# Mutating a nanobody against a bacterial antibiotic biosynthesis monooxygenase

Target monooxygenase: MAVTYTIVLALKPGRAEAFLSLLTPVIDAMRAEPSFINAVLHRDPADPDRFLLYETWADATELAEVQMHRPYRAAYWQALPDLLREERDIAAWQPLRADFGRATVANR

Starting nanobody: QVQLVESGGGLVQAGGSLRLSCTASGRTFSSLNMAWFRQAPGKEREFLATVEGFSGITYYMDSVKGRFTISRDKGKNTVYLQMDSLKPEDTAVYYCTARPWSSSTYRYWGQGTQVTVSS

Predicted complex (target, then binder):
């Protein structure tokens, strides 16, 4: 069954660039996975060190049992404890509908 | 649906060490993010450390970083809190808690184990 996974990451002051540099190759690798649907990364406009990662996967069981063990996640996960100012806020959702218009997200 | 059982509390002299254990049942252990909290008399419950089930990501509060170590044994469905260089200020009831890997809410709590550090 498909799942949307939301992750709030609050970073220590000045750590956002390191975080983005570590996360980007993970998202790039995730795009090649057959069960990957999408990922949308957000920055909090009120806090430049706070992010929301929204990601949707076609199979929640495969996400937990296979994807979470992919070696390309390891460098990112090993670095996170030193970057975070609090534990990650994680929640799962059942996707009901996905609608994408013609406009694209740029420079935000 | 998850039961957590803590053990390993007790009385210890300042400077000493204790290892707390927490055994989880009712769910696949790797699917749980596990944490330790404590509550001293007259104080709010305080987060100490967490380990995420799948990622192994740990996070420690500054007050215990370097003295406390969270770890786990997947074969025994057990999370540990190794507490070194204990101080009288560490005296509290220590709680094991868990949340599903996909949730931000700690829903499952043990009954707690008393740790008393004498000077």
């Amino acid at each position: 069954m498909a799942v949307t996974y939301t992750i709030v990451l609050a970073l220590k002051p000045g750590r956002a660039e390191a975080f983005l540099s570590l996360l980007t190759p993970v998202i790039d690798a995730m795009r090649a996975e057959p069960s990957f649907i999408n990922a949308v990364l957000h920055r909090d406009p009120a806090d430049p060190d706070r992010f929301l990662l929204y990601e949707t996967w076609a199979d929640a069981t495969e996400l937990a049992e296979v994807q979470m063990h992919r070696p390309y996640r390891a460098a990112y996960w090993q670095a996170l404890p030193d970057l975070l100012r609090e534990e990650r806020d994680i929640a799962a959702w059942q996707p009901l509908r996905a609608d994408f218009g013609r406009a694209t997200v740029a420079n935000r | 649906q998850v039961q957590l059982v803590e053990s390993g509390g007790g009385l210890v002299q300042a400077g000493g060490s204790l290892r707390l254990s927490c055994t989880a049942s009712g769910r696949t252990f790797s699917s749980l993010n596990m944490a330790w909290f404590r509550q001293a008399p007259g104080k709010e419950r305080e987060f100490l450390a967490t380990v995420e089930g799948f990622s192994g990501i740990t996070y420690y509060m500054d007050s215990v970083k370097g003295r406390f170590t969270i770890s786990r044994d997947k074969g025994k469905n057990t999370v540990y809190l190794q507490m070194d260089s204990l101080k009288p200020e560490d005296t509290a009831v220590y709680y094991c808690t868990a949340r599903p890997w996909s949730s931000s809410t700690y829903r499952y709590w043990g009954q707690g184990t008393q740790v008393t550090v004498s000077s």

Residues are numbered sequentially along each chain, not by an antibody scheme. All structures and outcomes here are computed, not measured.

The site combines helices (target A64, M68, H69, W77, L80, P81), a loop (target L84 to R88) and strands (target Y5, D89, I90, A92). The binder's CDR2 meets the helices and loop, while its CDR3 runs alongside the strands.

## Candidate 1: W101Y

Binder W101, in CDR3, rests against target Y5, L63, A64 and M68. Is W101Y predicted to strengthen or weaken binding?

Result: Predicted to weaken it greatly. No reliable pose emerges. The smaller ring may cover this largely nonpolar patch less well in this parent.

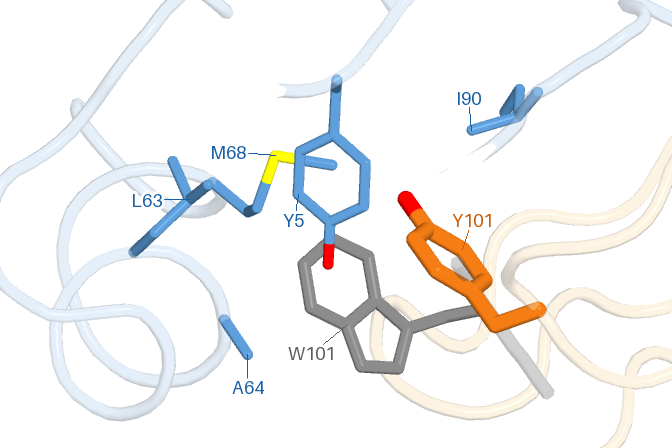
W101Y, with the old side chain gray, the new one orange, and target Y5, L63, A64, M68 and I90 blue. These views use one predicted model apiece and draw its polar contacts as dashes; the text goes by what most predictions agree on, which may be fewer bonds.

## Candidate 2: Y59H and R99K

Binder Y59, in CDR2, lies along target L84 to E86, hydrogen-bonding to the R85 backbone. Binder R99, in CDR3, forms a salt bridge with target E87 and hydrogen-bonds to the R88 backbone. Do these mutations improve predicted binding, or are they a liability?

Result: A severe liability. The binder's placement becomes uncertain, and the mutations' effects cannot be separated here.

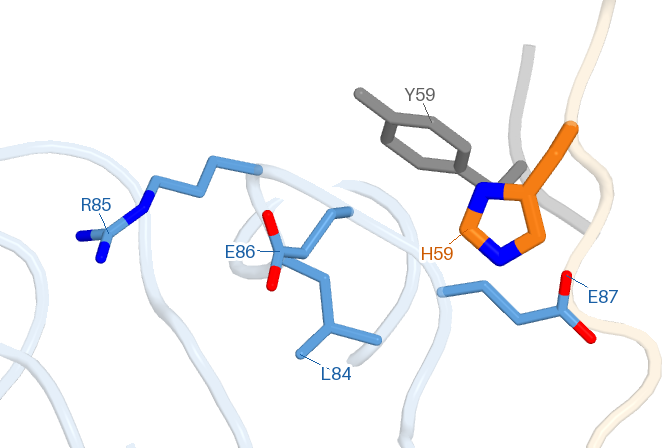
Y59H beside target L84, R85, E86 and E87.

## Candidate 3: R99K

Now only binder R99, partner of target E87 and R88, changes. Is it correct that R99K outperforms the parent in predicted binding?

Result: Incorrect; it falls far short, with no dependable pose. Lysine keeps the charge, so arginine's reach and hydrogen-bonding geometry probably matter.

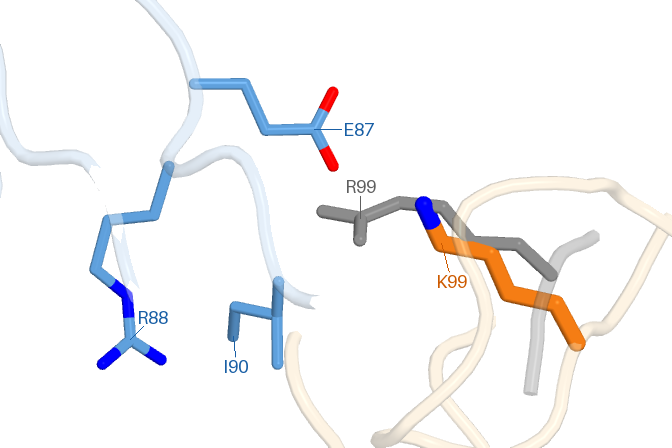
R99K near target E87, R88 and I90.

## Candidate 4: T50D and S55R

In CDR2, binder T50 touches target E87, and binder S55 touches target W77. True or false: this pair weakens predicted binding.

Result: True, sharply, and the pose is unresolved. Aspartate may repel target E87, or arginine may crowd target W77.

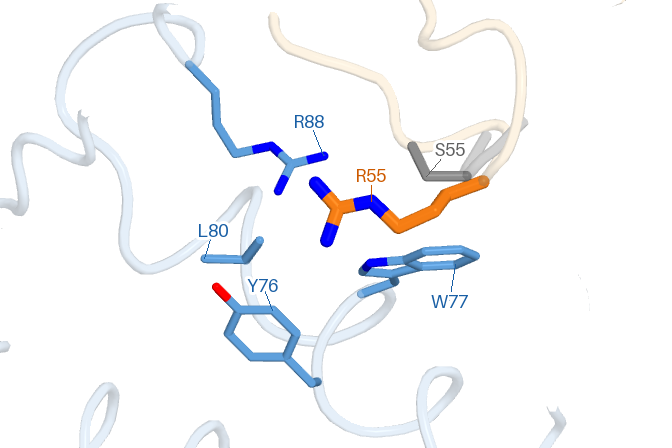
S55R, superimposed on the parent's pose, near target Y76, W77, L80 and R88.

## Candidate 5: Y106K

Binder Y106, in CDR3, leans on target E87 and hydrogen-bonds to it. Is Y106K predicted to strengthen or weaken binding?

Result: Predicted to weaken it. The lysine finds no lasting partner. Binder R99 and R107 gain salt bridges to target D89 and E87 respectively, but some packing on target L63, M68 and L80 disappears, perhaps outweighing those gains.

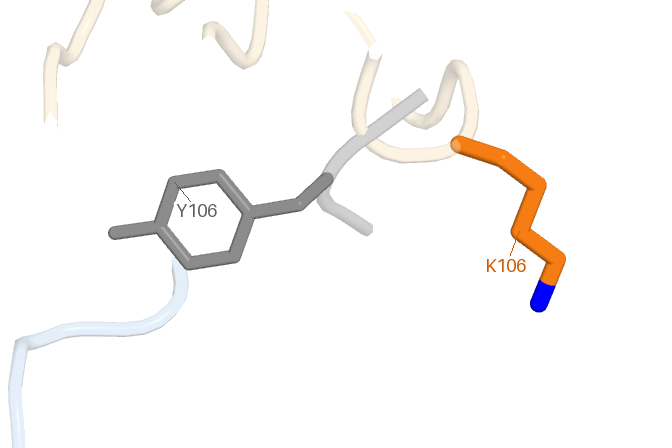
Y106K, with the parent superimposed on the new pose and no target residue close enough to draw.

## Candidate 6: R99V and S104E

Binder R99 holds target E87 and R88, while binder S104, also in CDR3, hydrogen-bonds to target D89 and the I90 backbone. Does this pair improve modelled binding, or is it a liability?

Result: A major liability, leaving no trustworthy pose. Removing a positive charge and adding a negative one probably suits this acidic stretch poorly.

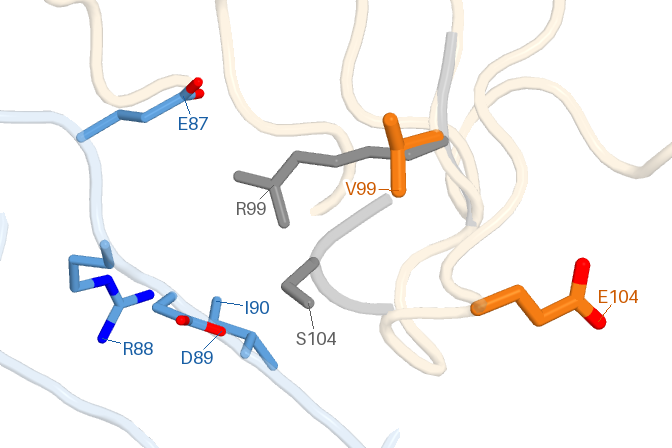
R99V and S104E, placed on the parent's pose, beside target E87 to I90.

## Candidate 7: I57F and S103L

Binder I57, in CDR2, nestles against target W77, L80 and P81; binder S103, in CDR3, grazes target I90. Is it correct that this candidate beats the parent in predicted binding?

Result: Incorrect; it does much worse and cannot be placed reliably. Both replacements are hydrophobic, but either may be too bulky.

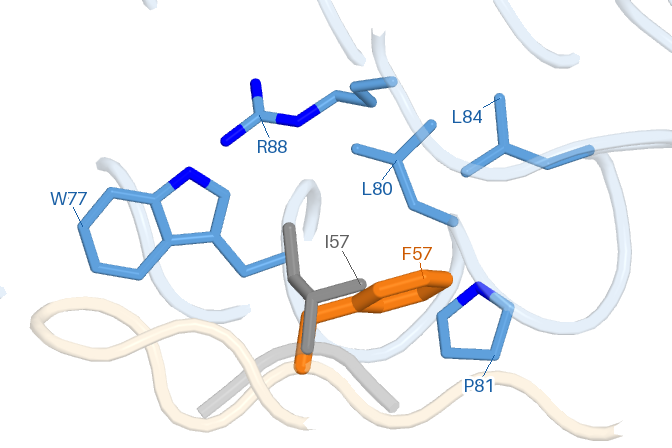
I57F, placed on the parent's pose, among target W77, L80, P81, L84 and R88.

## Candidate 8: S55R and Y59F

Binder S55 contacts target W77, and binder Y59 hydrogen-bonds to the target R85 backbone. True or false: these mutations weaken predicted binding.

Result: True, by a wide margin, with no clear pose. Phenylalanine lacks the hydroxyl, but S55R, shared with candidate 4, could equally be responsible.

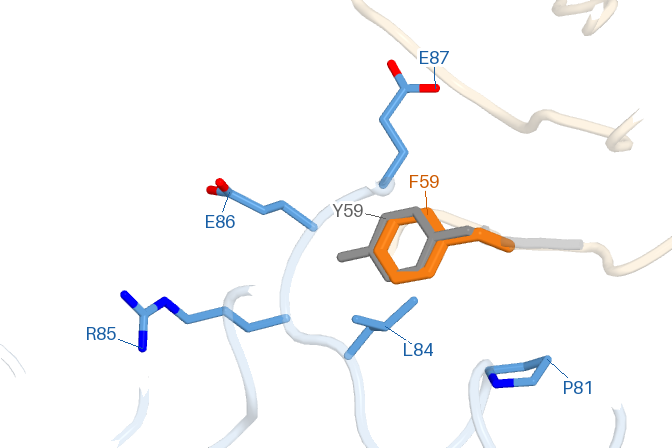
Y59F, overlaid on the parent's pose, beside target P81 and L84 to E87.

## Candidate 9: F54Y and S55H

Binder F54, in CDR2, sits against target A64, M68 and H69, and binder S55 against target W77. Is this pair predicted to strengthen or weaken binding?

Result: Predicted to weaken it greatly, leaving the pose uncertain. The helical surface may not accommodate the added hydroxyl or the larger histidine.

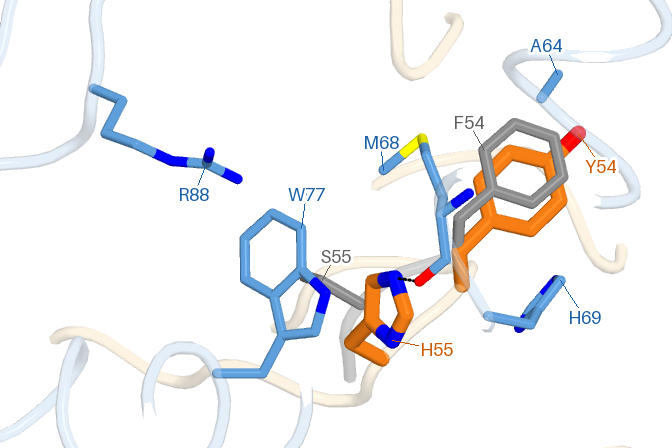
F54Y and S55H near target A64, M68, H69, W77 and R88.

## Candidate 10: T58S and R99L

Binder T58, in CDR2, only brushes target P81, whereas binder R99 pairs with target E87. Do these mutations improve predicted binding, or are they a liability?

Result: A serious liability, without a settled pose. Given candidate 3, losing arginine is the likelier cause.

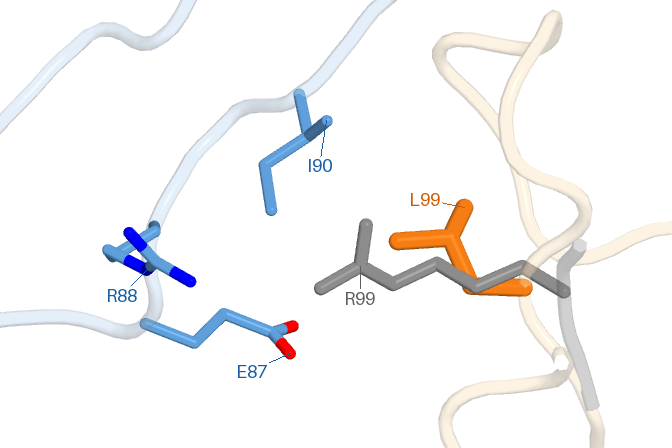
R99L, overlaid on the parent's pose, near target E87, R88 and I90.

## Candidate 11: T50S and Y59L

Binder T50 touches target E87, and binder Y59 lines target L84 to E86. Is it correct that this candidate outperforms the parent in modelled binding?

Result: Correct, and it becomes the parent. Binder S50 keeps the contact with target E87 and adds a hydrogen bond. Binder L59 gives up the backbone hydrogen bond but packs against target L84, E86 and E87, while binder W101 leaves target L63. Smaller side chains may fit the loop better, though neither mutation is tested alone.

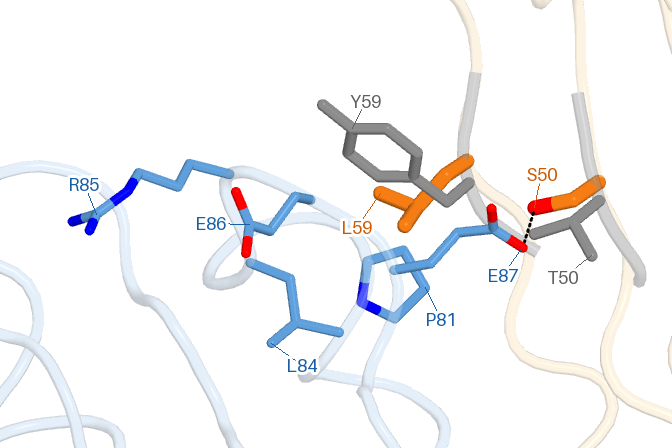
T50S and Y59L beside target P81 and L84 to E87.

## Candidate 12: W101Y and Y106K

Binder W101 now touches target Y5 and M68, and binder Y106 still hydrogen-bonds to target E87. True or false: this pair weakens predicted binding.

Result: False; predicted binding strengthens, and both mutations join the parent. Binder Y101 meets target I90, binder F54 reaches target Y5, and binder R107 forms a salt bridge with target E87. That glutamate loses its hydrogen bond from binder S50 and its bridge to binder R99, and binder S104 loses its bond to target D89.

Each mutation hurts the starting design alone, so the benefit apparently depends on their pairing, on candidate 11's mutations, or on both.

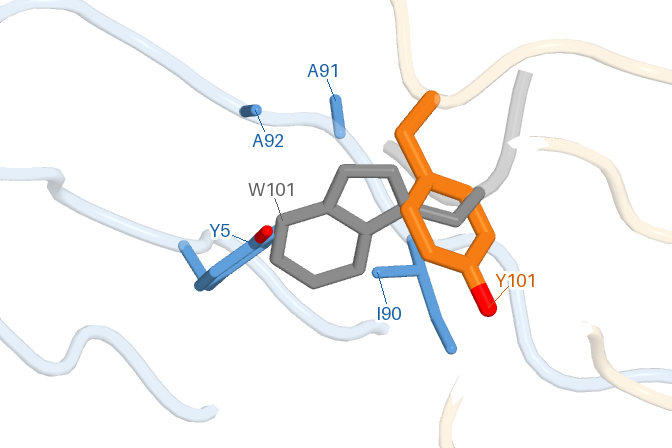
W101Y near target Y5, I90, A91 and A92, with the previous parent superimposed on the new pose.

## Candidate 13: R99D and R107D

In CDR3, binder R99 now only skims target R88 and D89, while binder R107 pairs with target E87. Are these mutations predicted to strengthen or weaken binding?

Result: Predicted to weaken it drastically, with no reliable placement. Target E87 and D89 probably repel the aspartates.

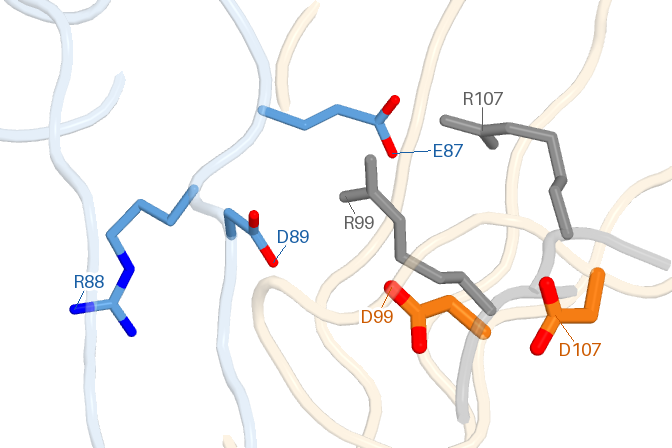
R99D and R107D, placed on the parent's pose, near target E87, R88 and D89.

## Candidate 14: L59Y and Y101W

Binder L59 now contacts target P81, E86 and E87, and binder Y101 contacts target I90. Does restoring the original residues improve predicted binding, or is it a liability?

Result: A large liability. Binder Y59 touches target L84 and E87, and binder W101 touches target Y5 and A92. Binder S50 regains its hydrogen bond to target E87, and binder R99 bridges to target D89. These contacts do not explain the drop.

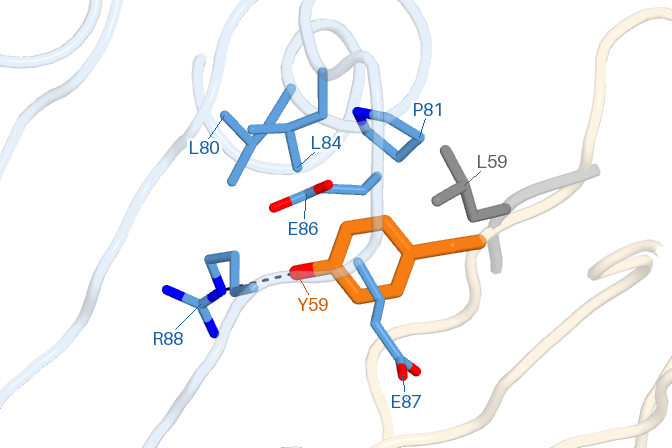
L59Y among target L80, P81, L84 and E86 to R88.

## Candidate 15: S50N and Y101S

Binder S50 rests on target E87, and binder Y101 on target I90. Is it correct that this candidate surpasses the parent in predicted binding?

Result: Incorrect; it trails far behind. Binder N50 hydrogen-bonds to target E87, and binder S101 bonds backbone to backbone with target A92. These bonds may not repay the lost packing.

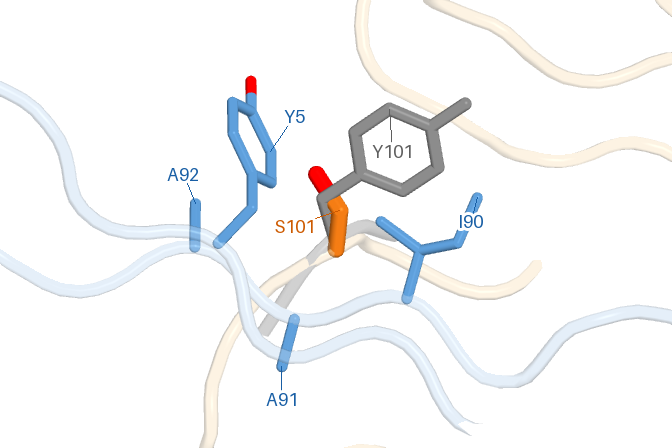
Y101S near target Y5, I90, A91 and A92.

## Candidate 16: S55I and L59Y

Binder S55 touches target W77, and binder L59 touches target P81, E86 and E87. True or false: this pair weakens predicted binding.

Result: True. Yet binder I55 adds target M68 and H69, and binder Y59 spans target L84 to E87, hydrogen-bonding to the backbone. Binder S50 trades packing for a hydrogen bond at target E87, and binder R99 bridges to target D89. The richer contacts leave the decline unexplained.

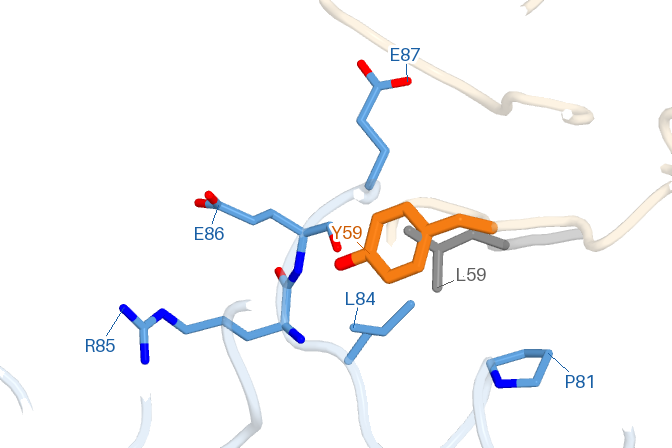
L59Y beside target P81 and L84 to E87.

## Candidate 17: G53A

Binder G53, in CDR2, makes no persistent target contact. Is G53A predicted to strengthen or weaken binding?

Result: Predicted to strengthen it, so it is kept. Alanine also lacks a steady partner, but binder R99 regains its salt bridge with target E87. The effect is presumably indirect, perhaps through a stiffer CDR2.

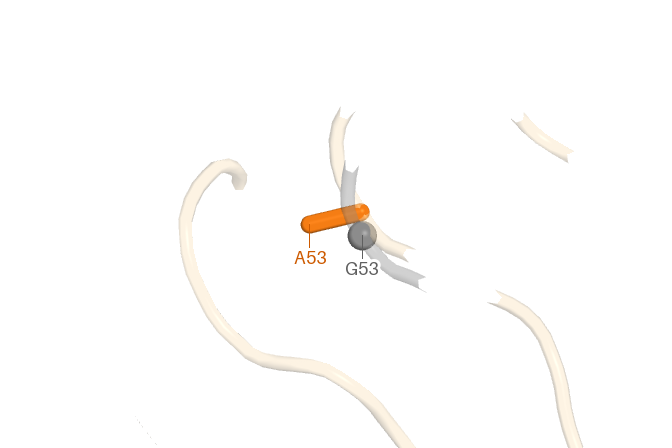
G53A, with no target residue close enough to draw.

## The final design

Candidate 17 is the best overall. It carries T50S, G53A, Y59L, W101Y and Y106K, has a confidently modelled interface, and is predicted to bind far better than the start.

Final nanobody: QVQLVESGGGLVQAGGSLRLSCTASGRTFSSLNMAWFRQAPGKEREFLASVEAFSGITLYMDSVKGRFTISRDKGKNTVYLQMDSLKPEDTAVYYCTARPYSSSTKRYWGQGTQVTVSS

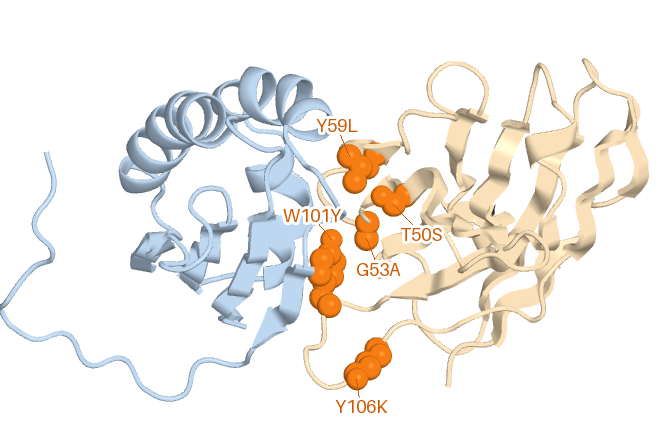
The final complex, with the target pale blue, the binder pale orange and the mutated side chains as orange spheres.

## What this target wants

The predictions favor arginine facing target E87, supplied by binder R99 and R107, with binder F47 and a small S50 packed alongside. Binder E52, never varied, pairs with target R88.

On the helices, the favored design keeps hydrophobic binder F54 and I57 around a small S55, with alanine at position 53. Against the target loop, it prefers leucine at binder position 59. At the strands, aromatic binder Y101 covers target Y5 and I90 and bonds to the A92 backbone, although tyrosine is favored only in designs also carrying T50S, Y59L and Y106K.

The predictions disfavor replacing binder R99, even with lysine. They also argue against acidic residues near target E87 and D89, extra bulk at binder positions 54, 55 and 57, and serine at 101, though that evidence comes entirely from paired mutations.